# Nanobody design review: coenzyme PQQ synthesis D

A phenylalanine, flanked on its helix by two aspartates, gave this site on coenzyme PQQ synthesis D from Rhodospirillales its character: a hydrophobic patch with acidic edges, next to an exposed strand.

Target sequence: MTTPEPLTPGSLVGWHPEQVTAAVDGEVIVMGLIRGQYVGLDDIGSVLWTLLEQPRTVRQLCDDLGRRYQGDPATMSADVVAFLEDLRALDLIEVLDAAPLSDP

Starting nanobody: QVQLQESGGGLVQAGDSLRLSCAASGRTSSIDSMGWFRQAPGKEREFVAGIRWSDGSTHYADFVKGRFTISRDNVKNTVYLQMNSLKPEDTAVYYCAALVPYGSYGGKLSIFYWGQGTQVTVSS

Folding the sequences together gives this model.
Amino acid sequence: MTTPEPLTPGSLVGWHPEQVTAAVDGEVIVMGLIRGQYVGLDDIGSVLWTLLEQPRTVRQLCDDLGRRYQGDPATMSADVVAFLEDLRALDLIEVLDAAPLSDP
Amino acid sequence: QVQLQESGGGLVQAGDSLRLSCAASGRTSSIDSMGWFRQAPGKEREFVAGIRWSDGSTHYADFVKGRFTISRDNVKNTVYLQMNSLKPEDTAVYYCAALVPYGSYGGKLSIFYWGQGTQVTVSS
């Protein structure tokens, strides 16, 4: 078993096909069907999750958050990557093929 | 990531005690706090008790104050819910939860991990 390559700004990510999303008390709940483990996402996590319904690069996600929230871009990017890596480890998101050339 | 495993549920009579356990594994150093929620049939999930990892401070919902005590074992990365003087209305599935924050913006980016739940049934 090889360790997956770390996410980079160009990595294209999207929802894993084997997950189920629900809203509970205004928060997003996601369950991975492979492991049966589920998590709740709050404020920014819910925004990121919603964006991932369509495949996005890590850079696109970070740029979107920069328009929505104030903060140090480098710190926010590192936190987004750590968050995405944990979702990937839970089989809730997957890394897809390279971004399409027509991607906005 | 974090995995949570509950245990200790069961069928008891009103007035009895139970002790629930929740063991955390994985990236446990990232955990900010752990706690318990419950959900009775046909009702919304509700907070029961929580404990902050950094200072051990505890918080309880009003309905369980004085009857339930949350505690932790730092060595085993385990939290406990001691439930005394149980009532039939305490019947529910009890879920362990752990909060893992990312970043300095007041915890606005976080993952809230849930266990599978353990059934507590209190008969009269």

That phenylalanine was target F83, between D79 and D86. The binder's CDR3 loop, where every replacement fell, covered this helix and ran along the target strand at Y38 to G40. Numbering is sequential along each chain and follows no antibody scheme. All structures and binding effects described here were computed, and none was measured. Each mutant was built on and compared with the incumbent, the best design up to that point.

## The D42 loop and neighbouring helices

The replacement S110D changed a binder serine that hydrogen-bonded to target D42 through both backbone and side chain. The mutant ranked about the same, so the starting design stayed. The binder adopted a different pose, with a backbone hydrogen bond from D110 to target G40, perhaps to keep the new carboxylate away from D42.

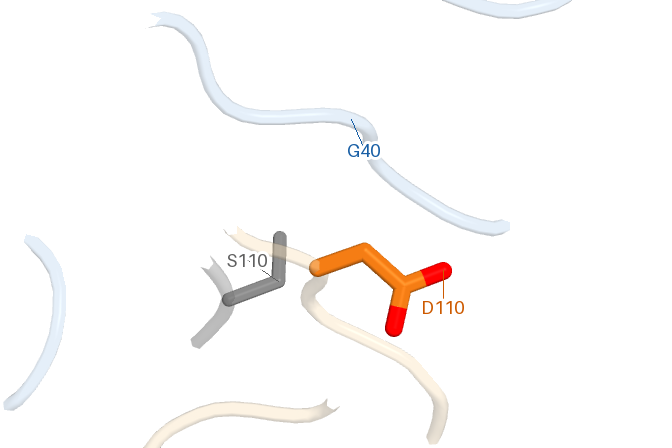
S110D near target G40, with the old binder laid onto the new pose, the old side chain gray, the new one orange and the target blue. Dashes in these pictures mark polar contacts in a single prediction; some don't hold up in repeat predictions, and the text doesn't count them.

Y102M exchanged a tyrosine that lay against target D79, A82 and F83 and hydrogen-bonded to D86. The predicted loss was large, and tyrosine was kept. The model found no reliable pose, plausibly because methionine offered neither a flat ring nor a hydroxyl.

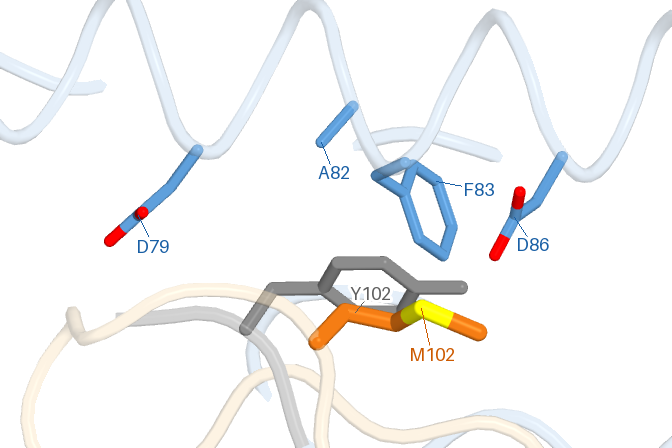
Y102M with target D79, A82, F83 and D86.

In K108F, the outgoing lysine touched target I44 and shared a backbone hydrogen bond with it. This mutant ranked worse and was dropped. Its placement was uncertain, but losing a positive charge beside target D42 and D43 may have been the cost.

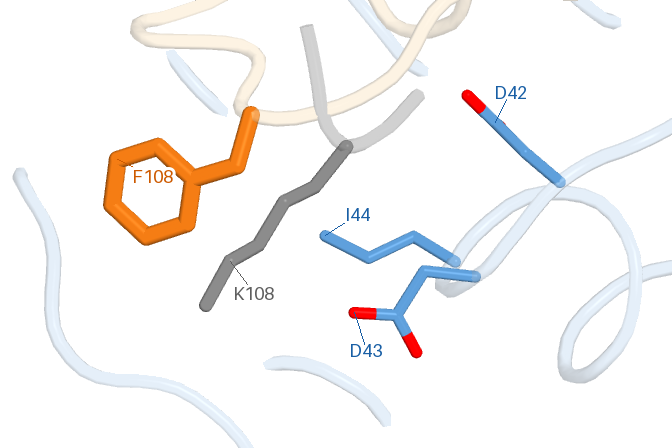
K108F laid onto the earlier pose, beside target D42, D43 and I44.

Y105L replaced a tyrosine resting on target M76. Predicted binding was essentially unchanged, and the incumbent stood. Leucine touched both I44 and M76, suggesting that another hydrophobic side chain could serve at this stage.

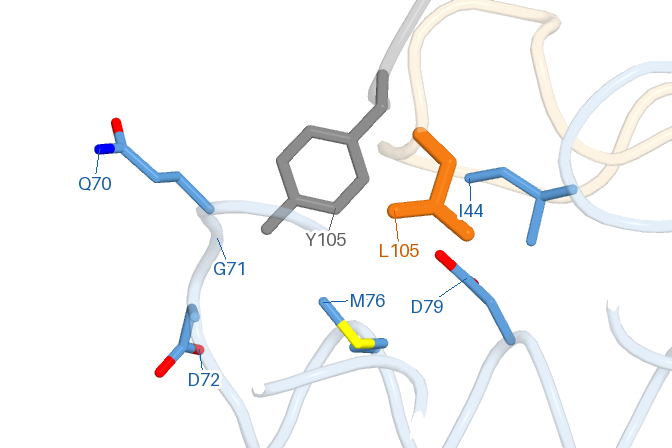
Y105L with target residues including I44, M76 and D79.

S104E and G106D came together. The serine had only grazed target T75 and D79, and the glycine had no lasting contact. The pair brought a predicted gain and was carried forward. Neither acid held a steady contact, but binder Y105 gained packing and a hydrogen bond with target D79, and binder K108 now met target D43. An altered loop shape could explain this, though neither replacement could be credited alone.

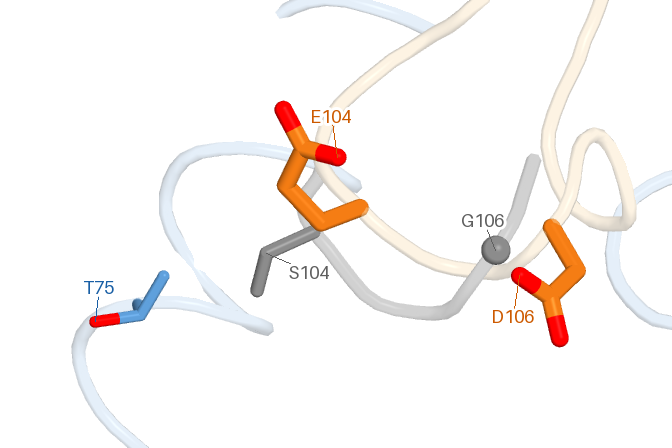
S104E and G106D, with target T75.

## The aromatic contacts from M76 to L90

Y102H altered the ring that now lay on target A82, F83 and D86 and hydrogen-bonded to D86. By the model, the mutant was less likely to bind, and it was set aside. No dependable pose emerged. Histidine is aromatic and can donate a hydrogen bond, which may explain why it cost less than methionine, but it lacks tyrosine's reach.

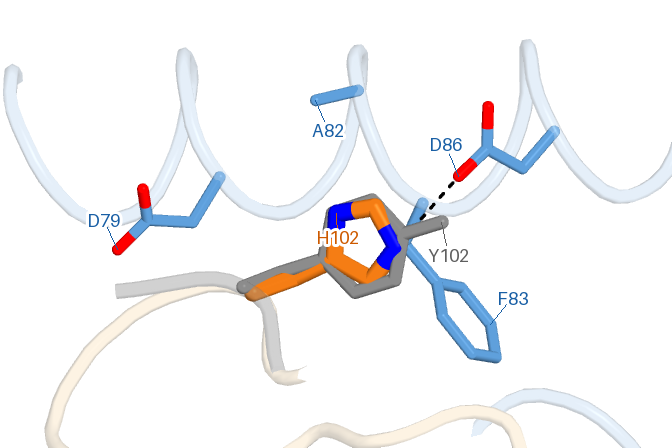
Y102H with target D79, A82, F83 and D86.

Y105F removed the hydroxyl from a tyrosine that contacted target I44, M76 and D79 and hydrogen-bonded to D79. The ranking hardly moved, and tyrosine remained. Phenylalanine kept the packing without the hydrogen bond, so that bond seemed dispensable in this background.

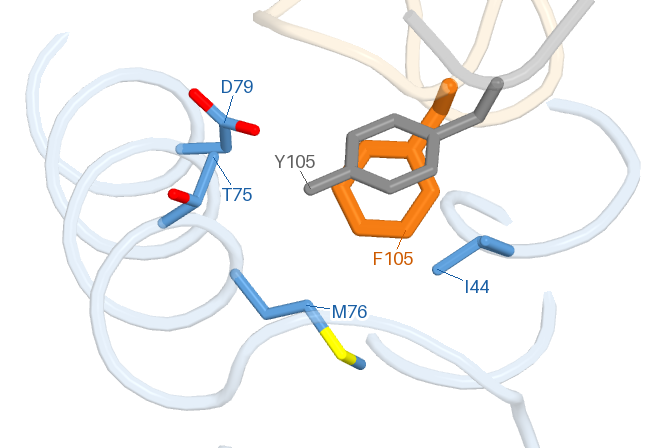
Y105F with target I44, T75, M76 and D79.

Y113V shortened a side chain that bridged target V39 on the strand and L90 on the helix. The mutant was predicted to bind far worse and was discarded. It could not be placed with confidence; valine was probably too short to span the gap.

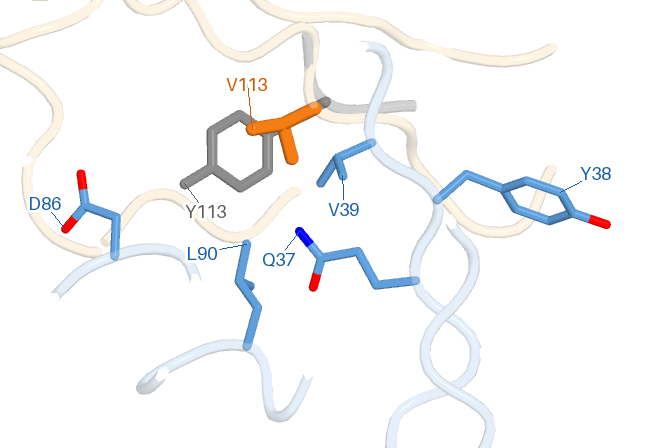
Y113V with target Q37, Y38, V39, D86 and L90.

Y113W enlarged the same bridge between target V39 and L90. It ranked far worse too, leaving the incumbent in place. Again the pose was unresolved. With both a smaller and a larger residue disfavored, the position appeared to need a particular shape as well as hydrophobicity.

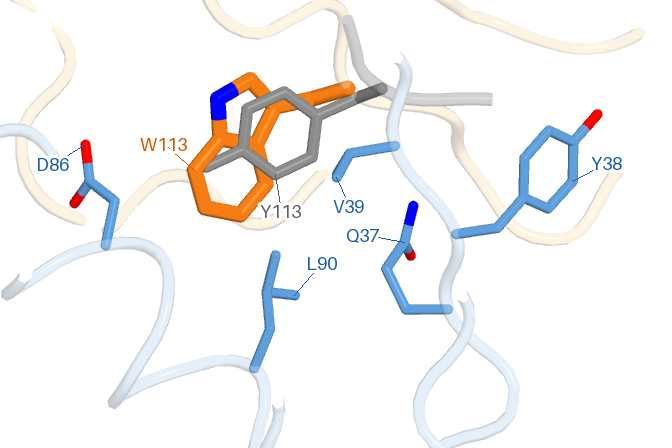
Y113W with target Q37, Y38, V39, D86 and L90.

## The I44 and F83 patch and its borders

L109W put tryptophan in place of a leucine seated against target I44, D79, V80 and F83. The mutant was predicted to bind better and became the incumbent. Tryptophan kept those contacts and reached target L48 and L65, probably filling the hydrophobic space between the helices more completely. Binder Y105 also picked up target G71, while binder D106 settled against target Y69 and hydrogen-bonded to the backbone of Q70. Binder I111 lost its contact with target L87.

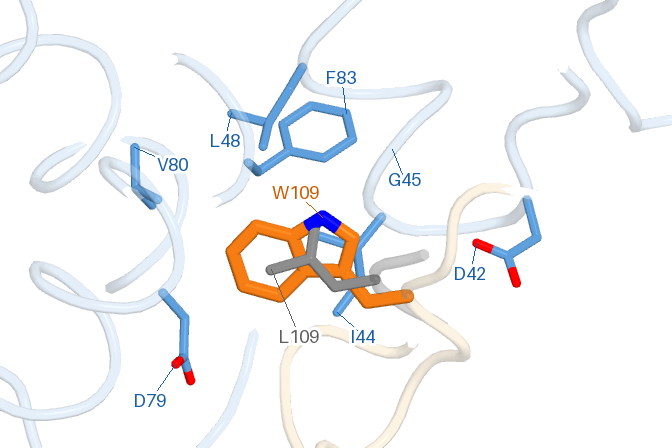
L109W among target residues including I44, L48, D79, V80 and F83.

Y102P was paired with F112S. The tyrosine had engaged target A82, F83 and D86, and the phenylalanine had covered target G40 while sharing a backbone hydrogen bond with it. A large predicted loss ruled the pair out. The model gave no trustworthy pose. Proline removed the ring and restricted the backbone, which fitted the earlier losses at 102, but serine's share could not be separated.

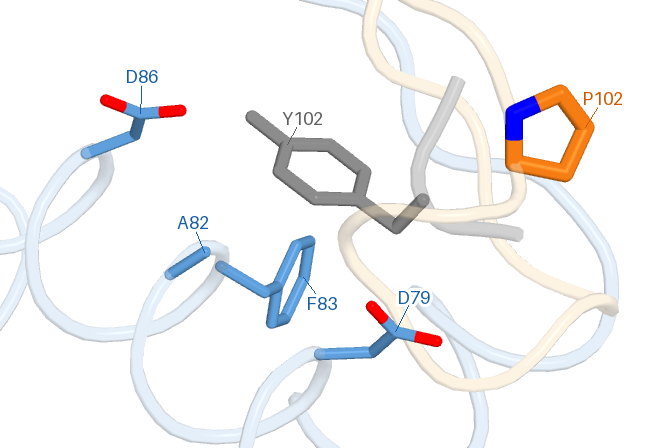
Y102P laid onto the earlier pose, with target D79, A82, F83 and D86.

Another mutant combined D106L, at the contact with target Y69 and Q70, and Y113R, at the bridge between target V39 and L90. Together they were expected to hurt badly, and neither was kept. No settled pose was found. Leucine's side chain could not hydrogen-bond, and arginine brought charge to a hydrophobic spot, so either or both could have been responsible.

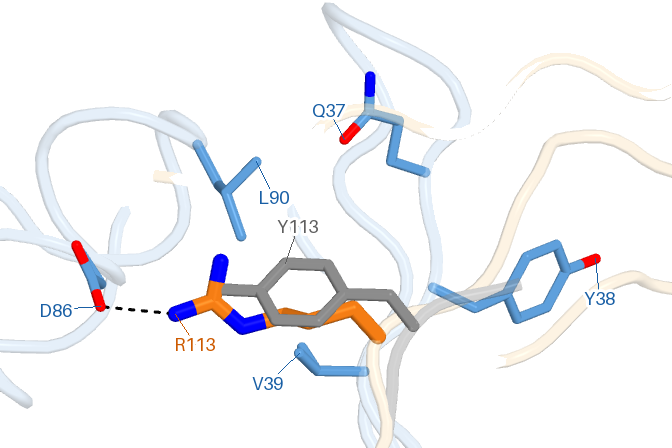
Y113R with target Q37, Y38, V39, D86 and L90.

D106A trimmed the aspartate that leaned on target Y69 and hydrogen-bonded to the Q70 backbone. This mutant ranked far worse, and aspartate stayed. Alanine still touched Y69 but lost the hydrogen bond. Binder Y105 also lost its bond to target D79, and binder K108 lost its packing on target D42 and its backbone bond with D43. Although it had arrived without a steady contact, D106 now seemed to hold this part of CDR3 in position.

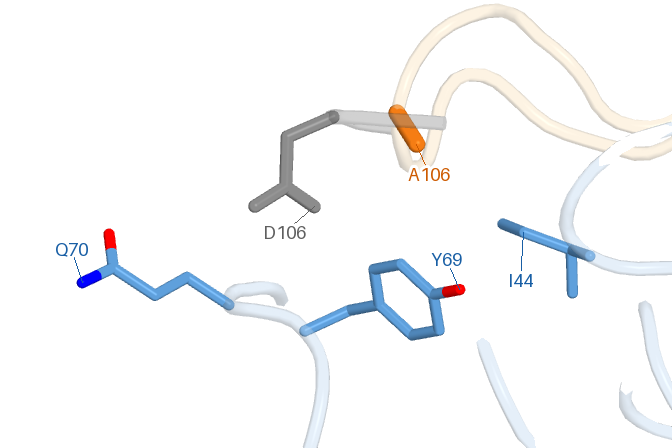
D106A with target I44, Y69 and Q70.

## The strand edge and the D79 rim

F112R replaced the phenylalanine that lay over target G40 and paired with its backbone. The model made this mutant more likely to bind, and it took over as incumbent. Arginine preserved the backbone bond and traded the G40 packing for a salt bridge with target E27. Its length and positive charge probably suited this acidic border better than a ring did.

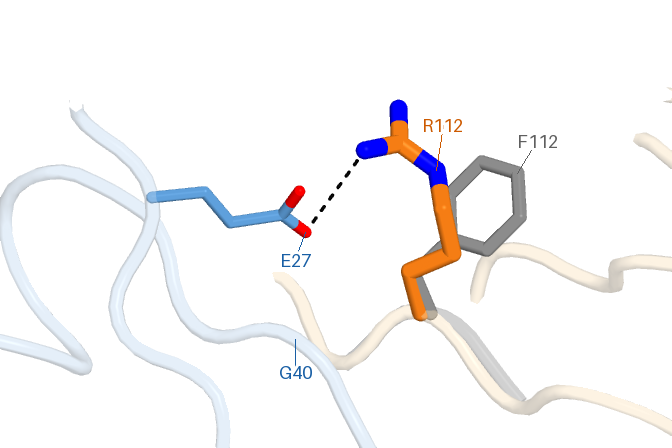
F112R with target E27 and G40.

Y105F was then combined with the reversion R112F. The tyrosine had touched target I44, G71, M76 and D79, hydrogen-bonding to D79, and the arginine had paired with target E27 and the G40 backbone. The predicted loss was large, and the incumbent held. F105 left D79 and met target L65 and Y69, while F112 lay on target G40 and D42 without the salt bridge. Binder D106 gained contacts with target Q70, but binder Y102 lost its packing on target D86, and binder K108 a backbone bond with target D43. The loss exceeded the earlier gain from arginine, hinting that the Y105 hydroxyl mattered more in this background.

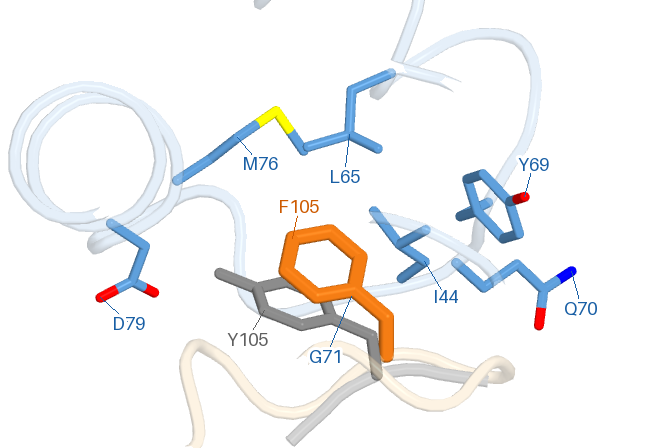
Y105F with target I44, L65, Y69, Q70, G71, M76 and D79.

Y102E and Y105R put charges in place of two tyrosines, the first on target A82, F83 and D86, the second on I44, G71, M76 and D79. Binding was predicted to be far worse, and both tyrosines were retained. The model could not settle on a pose. Lost ring packing and repulsion between glutamate and the acidic helix were plausible causes, though neither replacement was tested alone.

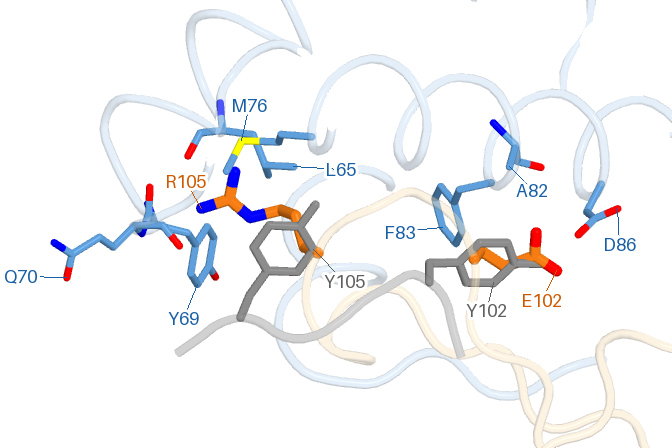
Y102E and Y105R laid onto the earlier pose, with target residues including Y69, M76, F83 and D86.

G103E added a side chain to a glycine that only brushed target D79. The mutant ranked far worse and was not adopted. Glutamate also made little contact with D79, but binder Y105 lost both its packing and its hydrogen bond there, and binder Y102 lost its packing on target D86. Charge repulsion, or a backbone shape that needed glycine, may have displaced these neighbours.

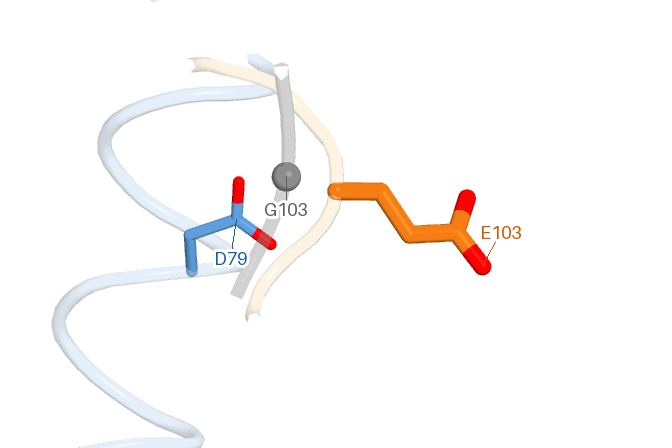
G103E beside target D79.

## The whole interface

The best design carried S104E, G106D, L109W and F112R. It ranked far better than the start, and its interface was predicted with confidence.

Final nanobody: QVQLQESGGGLVQAGDSLRLSCAASGRTSSIDSMGWFRQAPGKEREFVAGIRWSDGSTHYADFVKGRFTISRDNVKNTVYLQMNSLKPEDTAVYYCAALVPYGEYDGKWSIRYWGQGTQVTVSS

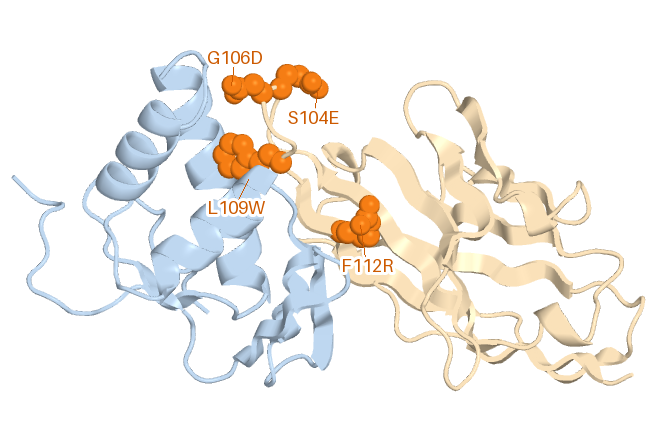
The final complex, with the target pale blue, the binder pale orange and the side chains from S104E, G106D, L109W and F112R as orange spheres.

The predictions favored a large aromatic at binder position 109, reaching past target I44 and F83 to L48 and L65. Around it, they favored tyrosine at 102 for target F83 and D86, and tyrosine at 113 between target V39 and L90. Position 105 accepted other hydrophobic residues early on, but tyrosine looked the safer choice later. At the borders, the model preferred aspartate at 106 for the target Q70 backbone and arginine at 112 for target E27. Binder E104 was never assessed alone.

Backbone hydrogen bonds from binder K108, S110, R112 and W114 lined the target from Q37 to I44, and binder I111 lay on target V39 and F83. Binder Q1 and R27 also engaged target D86, though neither was varied.

The predictions argued against resizing Y113, replacing Y102, trimming D106, exchanging K108 for phenylalanine or putting glutamate at G103. Added bulk was expected to help at 109, where the target appeared to have room, and added positive charge at 112, where it had an acidic partner within reach.